Mutating a nanobody against an OmpR/PhoB-type domain-containing protein

The target is an OmpR/PhoB-type domain-containing protein from Enterobacterales.

Target sequence: MENGLFGFIIDDDIQFDIANKRLTRISAVFPERSMIVGAVALNDVMVRFLKCLLTRVSKGEHTVSKETFLKEVWEDHNLVASSQQLWKTIRELKFKLTSIGLNQDFIINVGKVGYSLKIHTVTPLFYRLIS

Starting nanobody, numbered sequentially along its chain: QVQLVESGGGLVQPGGSLRLSCAASRSISGVFVMGWYRQAPGKERESVASHLLTGRTKYADSVKGRFTISRDNAKNTVYLQMNSLKPEDTAVYYCTTIYLGSREQSWGQGTQVTVSS

The predicted pose of the binder on its target:
């Protein structure tokens, strides 16, 4: 985990909280009784996948290679990696994302190259903002 | 735990203006979203305006062009400037925040705004 990184904001209204393994979506207008319109819990593999993807996208990379995900999500954590595990993780994550209003093409498979985000803004958040 | 204290409400004639203030008990630099809700007698609480950490603001259609939300991080205060007030704006106005890392929405106790001819 990079020093000081708390998480990310996606499209102004979704907070990814790495330590609490959670995505929270707000509506800035018209939540009935709450601005929070959805939240999803993520497992450790999903958190590492999103962290990997969003970190690189926030630094200007268009596509993150499958090999990068296999290394950072599994191998660097002493787990056996496979393309099938990656695909299952992405499928399950996409399903969870739809529950907070992100459609299936939020994460795009770029042929044999890797994965990218559809057009979205990504803002890294650091712990100095939390206190 | 953050405490939110609203002020600036009162009685005003139609067409008048009020500025509501919301003082927070801790730094608002870490607030993901802050906003104003209102509740008129016999109605459900409704969103009025919000200010996102990214700087974006959003407004209910009924107040667009008349109300402006702003924040002053140095004073830990959020404002709602209300212009061209109408009797339909009569309500208790509540300040609310969601901090980064929190799942909970914090609320103030509210301030009454009454628009009457």
């Amino acid at each position: 985990m990079e020093n000081g990184l708390f998480g990310f904001i996606i499209d102004d209204d979704i907070q990814f909280d790495i330590a609490n393994k959670r995505l929270t979506r707000i509506s800035a207008v018209f939540p009935e009784r709450s601005m929070i319109v959805g939240a999803v819990a993520l497992n450790d593999v999903m958190v590492r996948f999103l962290k990997c993807l969003l970190t690189r996208v926030s630094k200007g990379e268009h596509t993150v290679s499958k090999e990068t995900f296999l290394k950072e999500v599994w191998e660097d954590h002493n787990l056996v990696a496979s393309s099938q595990q990656l695909w299952k993780t992405i499928r399950e994550l996409k399903f969870k994302l739809t529950s907070i209003g992100l459609n299936q093409d939020f994460i795009i498979n770029v042929g044999k190259v890797g994965y990218s985000l559809k057009i979205h803004t990504v803002t890294p958040l650091f712990y100095r903002l939390i206190s | 735990q953050v405490q939110l204290v609203e002020s600036g409400g009162g009685l005003v004639q139609p067409g008048g203006s009020l500025r509501l203030s919301c003082a927070a008990s801790r730094s608002i630099s870490g607030v993901f979203v802050m906003g104003w809700y209102r509740q008129a007698p016999g109605k459900e609480r409704e969103s009025v305006a919000s200010h996102l950490l990214t700087g974006r603001t959003k407004y209910a259609d009924s107040v667009k062009g008349r109300f402006t939300i702003s924040r002053d991080n140095a004073k830990n205060t959020v404002y709602l400037q209300m212009n061209s007030l109408k009797p339909e704006d009569t309500a208790v106005y509540y300040c609310t925040t969601i901090y980064l890392g929190s799942r909970e929405q914090s609320w103030g106790q509210g301030t009454q705004v009454t628009v009457s001819s």

Every structure and effect here comes from comparing predicted complexes, and none is measured.

Design 1. We begin with Phe32→Met in the binder's CDR1. In the starting nanobody, our parent for now, this ring rests against the target's Ile9, Asp13, Ile14, Gln15 and Ile26. The mutation probably impairs binding severely. The model no longer settles on a reliable complex, so there are no new contacts to read. Methionine is hydrophobic too, which suggests that the site needs the breadth and rigidity of a ring as well.

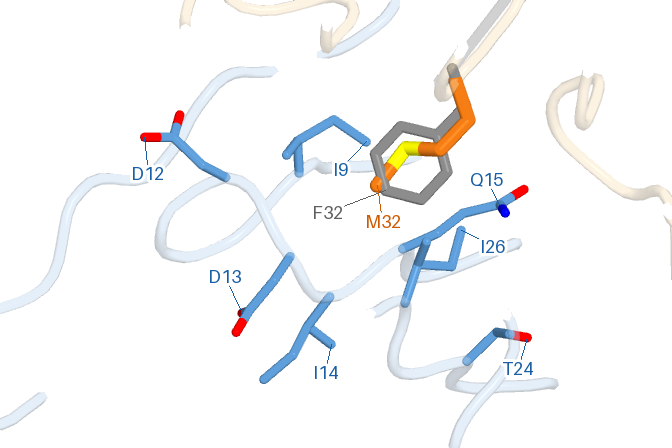
Phe32→Met near target Ile9, Gln15 and Ile26, with the old side chain gray, the new one orange and the target's residues blue. Throughout, dashed lines are the polar contacts of just the one model drawn; the discussion ignores those that don't recur across predictions.

Design 2. Next comes Ser102→Asp in CDR3, where the serine only grazes target Arg22. Computed against the parent, the outcome is negative for binding. The aspartate also just brushes Arg22 and forms no salt bridge, while binder Leu53 loses touch with target Ile9. The contacts explain little, but an opposite charge nearby evidently does not guarantee a useful pair.

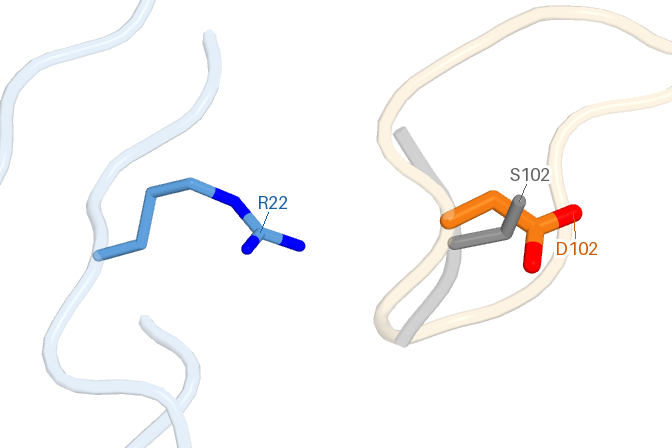
Ser102→Asp beside target Arg22.

Design 3. Now take Thr96→Ile + Ser102→Ile, both in CDR3. Thr96 lies against target Met35, and Ser102 has only its faint contact with target Arg22. In the prediction, this binder underperforms the parent by a wide margin, and its position on the target becomes uncertain. Each mutation trades a small hydroxyl-bearing side chain for a larger, greasy one that may crowd the loop. We cannot tell which matters more.

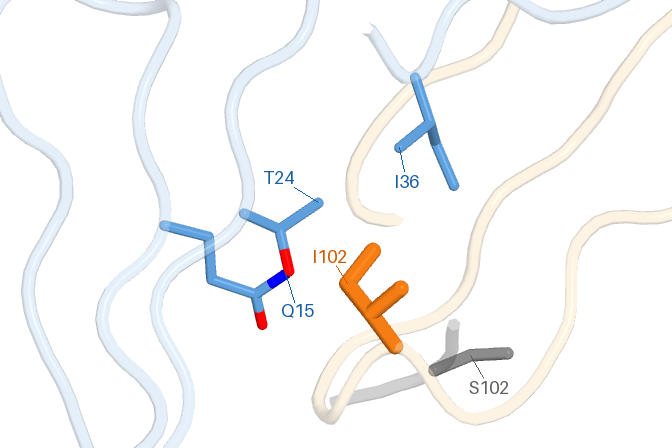
Ser102→Ile with target Gln15, Thr24 and Ile36.

Design 4. Here we have Leu52→Phe + Arg103→Gln. Leu52, in CDR2, touches target Asp12, while Arg103, in CDR3, presses against target Arg22, positive charge beside positive charge. Predicted binding is better than that of the parent. Phe52 keeps Asp12 and also reaches target Asp13, Ile26 and Ala28, and Gln103 stays against Arg22 without the charge. In the binder, Ser47 gains a hydrogen bond to the backbone of target Ala28, and Lys58 stops touching that residue. Broader packing and relief of repulsion could each help. Both mutations carry forward in our new parent.

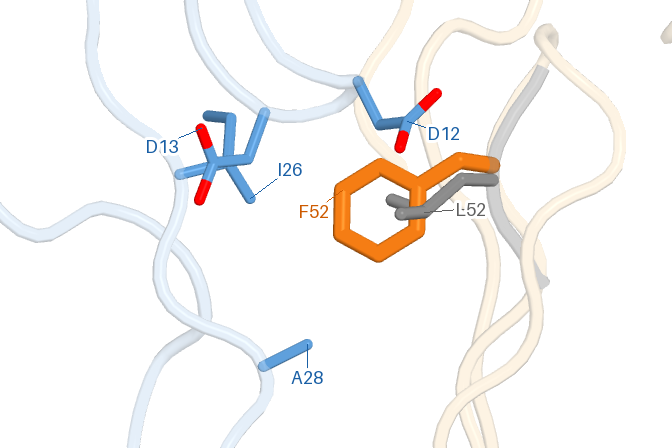
Leu52→Phe with target Asp12, Asp13, Ile26 and Ala28.

Design 5. Consider Gln103→Gly + Gln105→Leu in CDR3. Gln103 leans on target Arg22. Gln105 touches target Ser34 and Met35, and hydrogen-bonds to Ser34 and to the backbone of Met35. The pair probably does great harm to binding, and no dependable complex emerges. Leucine's side chain cannot make those hydrogen bonds, while glycine removes a side chain and loosens the loop. Either could be responsible.

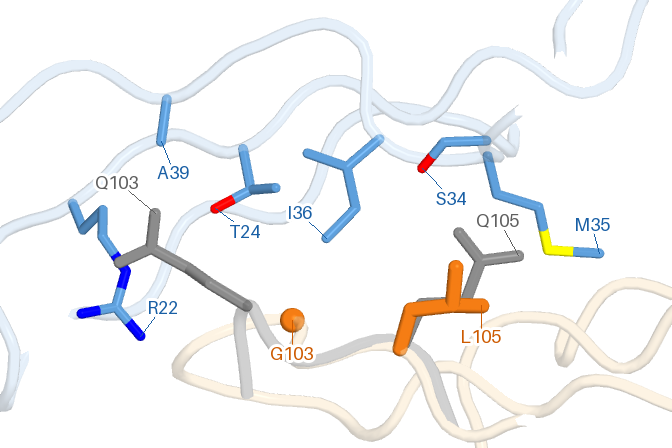
Gln103→Gly + Gln105→Leu laid onto the parent's pose, with target Arg22, Ser34 and Met35.

Design 6. We turn to Phe52→Ala + Leu100→Met. Phe52 covers target Asp12, Asp13, Ile26 and Ala28, and Leu100, in CDR3, nestles against target Phe6, Gln15, Leu125 and Ile130. Set against the parent, the computed outcome is strongly negative for binding. The model cannot place the binder with any certainty. Alanine gives up the whole ring and methionine replaces a branched shape with a flexible one, so packing may suffer in both places.

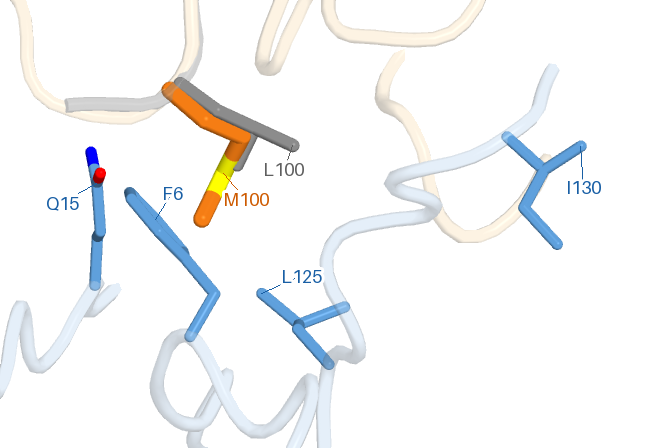
Leu100→Met among target Phe6, Gln15, Leu125 and Ile130.

Design 7. The mutation here is Arg56→Glu in CDR2, where the arginine lies against target Asp12 and forms a salt bridge with it. Assessed in the model, the binder underperforms the parent. Glu56 still touches Asp12, but now sets one negative charge against another. Binder Lys58 regains contact with target Ala28, which does not compensate. Turning an attraction into a repulsion is the likely cost.

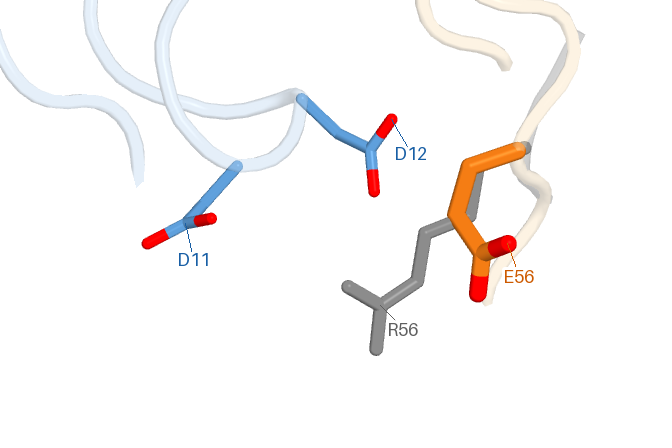
Arg56→Glu beside target Asp11 and Asp12.

Design 8. Now we look at Val33→Gly + Arg56→Tyr. Val33, in CDR1, sits against target Ile26 and Met35, and Arg56 holds the salt bridge to target Asp12. Expected binding is far worse than that of the parent, with no trustworthy arrangement of the two proteins. Glycine presumably leaves a gap between hydrophobic side chains, and tyrosine has no positive charge to offer. The two effects cannot be separated here.

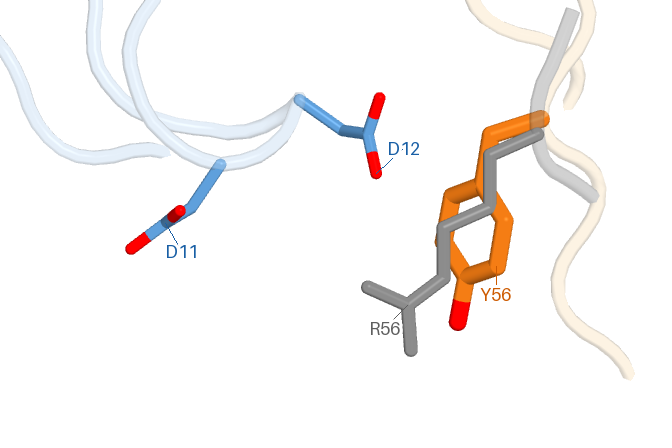
Arg56→Tyr laid onto the parent's pose, beside target Asp11 and Asp12.

Design 9. We return to CDR1 with Phe32→Asn. The parent's ring spans target Ile9, Asp13, Ile14, Gln15 and Ile26. This mutation probably weakens binding greatly. Asn32 makes only glancing contact with Ile9, Gln15 and Ile26. A short, polar amide seems unable to cover the isoleucines as the ring does.

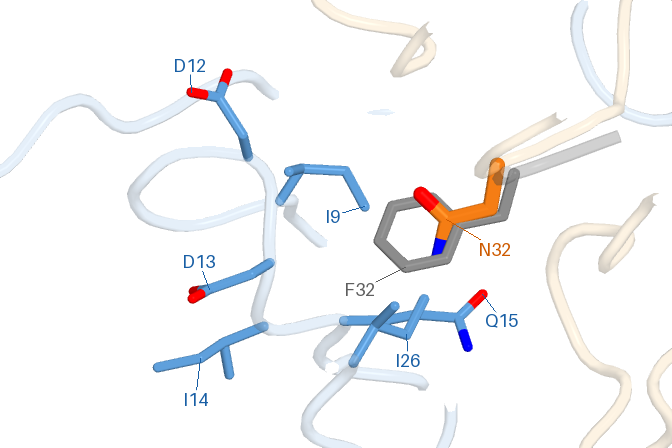
Phe32→Asn with target Ile9, Asp13, Ile14, Gln15 and Ile26.

Design 10. Next is Gln103→Thr in CDR3, where the glutamine rests on target Arg22. Compared with the parent, the computed outcome is positive for binding. Thr103 rests on the same arginine, so the contacts do not explain the gain. Perhaps a short, branched side chain steadies the loop better than a long, flexible one. Thr103 joins Phe52 in the new parent.

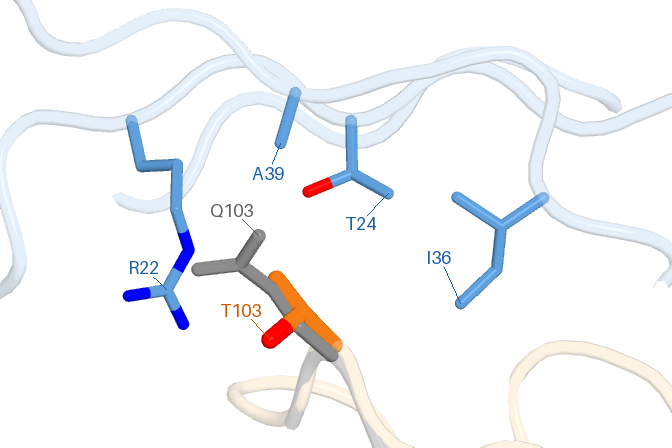
Gln103→Thr with target Arg22, Thr24, Ile36 and Ala39.

Design 11. Here the mutation is Phe32→Arg, again replacing the ring that meets target Ile9, Asp13, Ile14, Gln15 and Ile26. The binder is predicted to underperform the parent. Arg32 hydrogen-bonds to target Gln15 and Thr24 and to the backbones of Asp13 and Thr24, and it lies against Gln15, Thr24 and Ile26. But it no longer packs against Ile9 or Ile14. Binder Leu53 and Thr54 also lose target Ile9, and binder Phe52 loses target Asp13. The new hydrogen bonds may explain why the drop is milder than with methionine or asparagine, yet they apparently cannot replace the ring's packing.

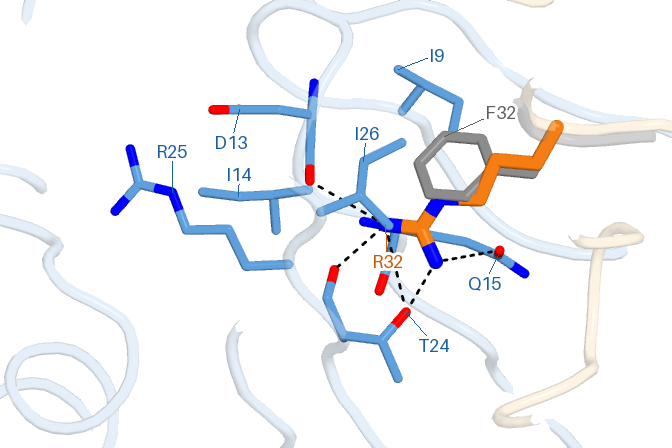
Phe32→Arg with target Ile9, Asp13, Gln15, Thr24 and Ile26.

Design 12. We move to CDR2 for Leu53→Phe + Thr54→Ser. Leu53 touches target Ile9 and Leu125, while Thr54 touches target Ile9 and Asp12 and hydrogen-bonds to Asp12. Modelled binding is better than that of the parent. Phe53 keeps the leucine's partners and extends to target Ile130, and Ser54 retains the hydrogen bond while giving up the threonine's packing. Elsewhere, binder Leu100 reaches target Ile9, binder Lys58 hydrogen-bonds to the backbone of target Ala28, and the backbone of binder Ser102 bonds to target Gln15. Binder Phe52 loses target Asp13. The larger ring may fill the hydrophobic patch while serine makes room, though neither is tested alone. Both carry forward into the new parent.

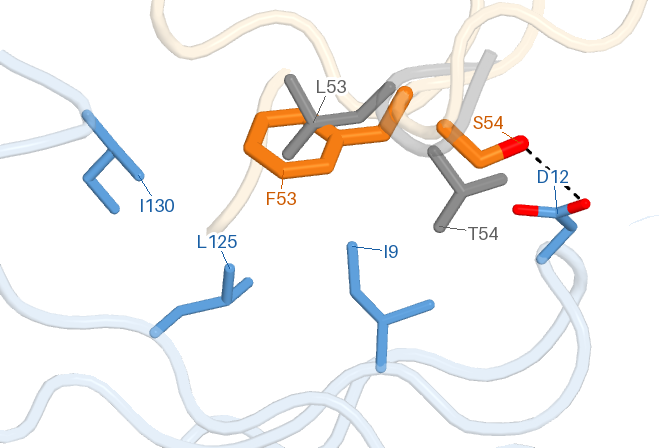
Leu53→Phe + Thr54→Ser with target Ile9, Asp12, Leu125 and Ile130.

Design 13. Staying in CDR2, we take Ser50→Thr + Tyr59→Arg. Ser50 skims target Phe30 and Met35, and Tyr59 skims Phe30. The pair probably makes no real difference to binding. The new side chains stay just as peripheral, which likely explains the tolerance. The backbone of binder Ser54 gains a hydrogen bond to target Asp12, and binder Phe53 slips off target Ile130. We keep the parent.

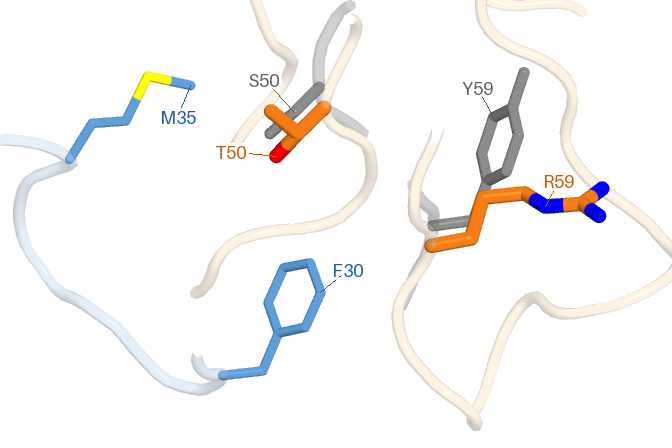
Ser50→Thr + Tyr59→Arg near target Phe30 and Met35.

Design 14. Now comes Phe52→Asn in CDR2, where the parent's ring lies against target Asp12 and Ile26. The computed outcome, relative to the parent, is negative for binding. Asn52 hardly reaches Asp12 and loses Ile26. Target Ile130 also loses both its contact with binder Phe53 and its backbone hydrogen bond with binder Gly30. This mutation stands alone, so it shows that position 52 matters in itself, probably by supplying a broad surface for packing.

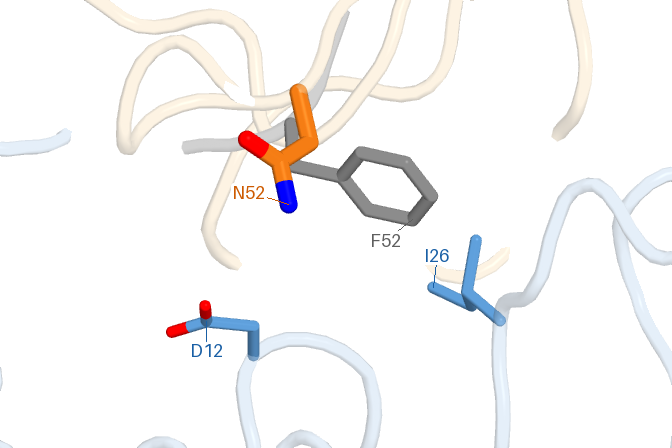
Phe52→Asn with target Asp12 and Ile26.

Design 15. Back in CDR3, we have Ile98→Trp + Leu100→Asp. Ile98 fits against target Met35 and Ile36, and Leu100 against target Phe6, Ile9, Gln15, Leu125 and Ile130. On assessment, the binder is expected to fall far short of the parent, and the model finds no convincing way to seat it. Tryptophan may be too bulky, and aspartate would bring a charge into largely hydrophobic surroundings. Either might be enough.

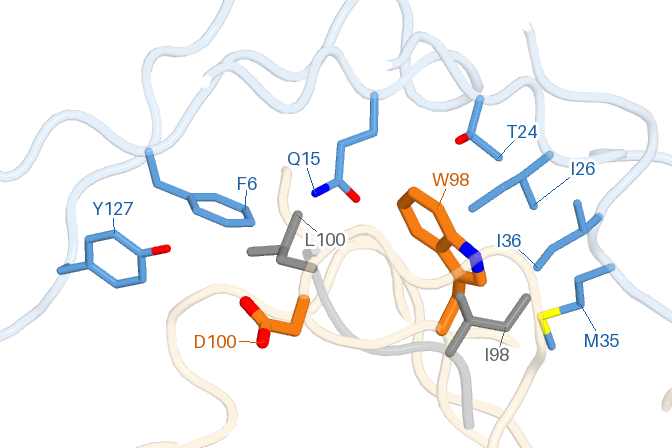
Ile98→Trp + Leu100→Asp with target Phe6, Gln15, Met35 and Ile36.

Design 16. Further along that loop, consider Thr103→Tyr + Gln105→Val. Thr103 touches target Arg22, while Gln105 lies against target Met35 and hydrogen-bonds to its backbone and to target Ser34. Predicted binding is much worse than that of the parent, and the complex is too uncertain to yield contacts. As in design 5, a hydrophobic side chain displaces the hydrogen-bonding glutamine. But position 103 changes both times, and here tyrosine may crowd its neighbours, so the cause stays open.

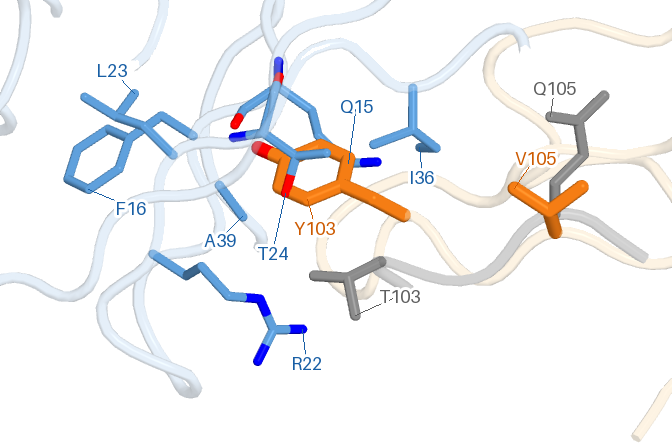
Thr103→Tyr + Gln105→Val laid onto the parent's pose, with target Arg22, Thr24 and Ile36.

Design 17. We take Phe52→Tyr + Tyr59→Met in CDR2. Phe52 meets target Asp12 and Ile26, and Tyr59 only brushes target Phe30. These mutations probably leave binding about where it is. Tyr52 keeps both partners, suggesting that either ring serves, and Met59 remains at the margin. The backbone of binder Ser54 gains a hydrogen bond to Asp12, while binder Ser29 loses its bond to the backbone of target Ser131 and binder Phe53 loses target Ile130. The parent stays.

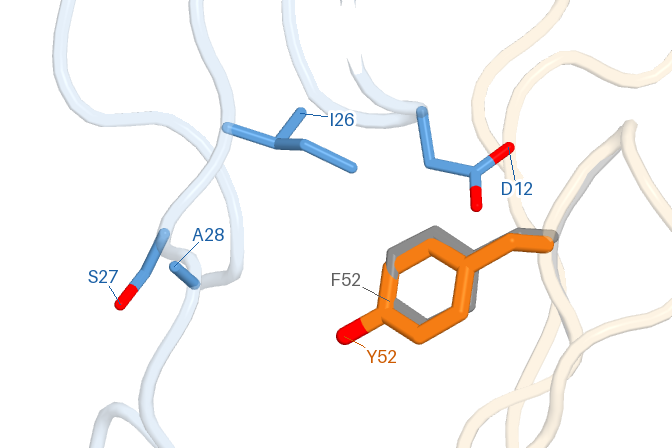
Phe52→Tyr with target Asp12, Ile26, Ser27 and Ala28.

The best overall is design 12, which differs from the start by Leu52→Phe + Leu53→Phe + Thr54→Ser + Arg103→Thr. It is predicted to bind far better than the starting nanobody, and its interface is modelled with confidence.

Final sequence: QVQLVESGGGLVQPGGSLRLSCAASRSISGVFVMGWYRQAPGKERESVASHFFSGRTKYADSVKGRFTISRDNAKNTVYLQMNSLKPEDTAVYYCTTIYLGSTEQSWGQGTQVTVSS

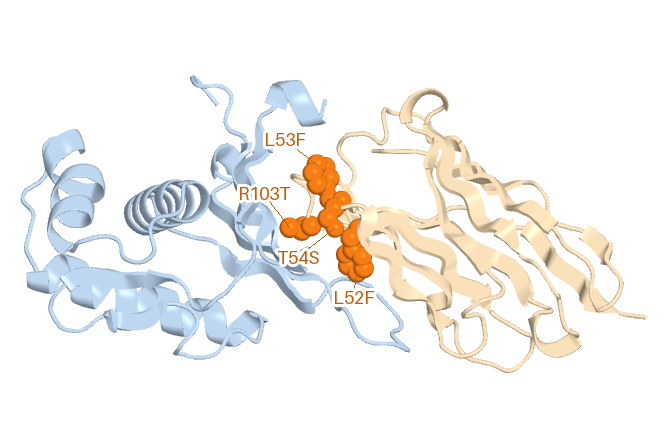
The whole final complex, with the target pale blue, the binder pale orange and the side chains that differ from the start as orange spheres.

So what does this target want from a binder? Above all, the predictions favor well-fitted hydrophobic side chains over its Ile9, Ile26, Leu125 and Ile130. Binder position 32 does best with phenylalanine, since methionine, asparagine and arginine all fall short. Position 52 suits phenylalanine or tyrosine, and phenylalanine at 53 is favored together with serine at 54. Binder Leu100 shares that hydrophobic surface, while Val33, Thr96 and Ile98 gather around target Met35. These look worth keeping, although they are only ever mutated alongside another position.

Around this core, the predictions favor a hydrogen-bonding side chain at binder position 54 and a positive charge at 56, both facing target Asp12. They favor compact, neutral threonine at 103 beside target Arg22 and, more tentatively, glutamine at 105 for its bonds to target Ser34 and Met35. Binder positions 50 and 59 tolerate the changes tried. The things to avoid are like charges facing each other, aspartate at binder position 102, and trading the interface rings for small or polar side chains, even ones that bring new hydrogen bonds.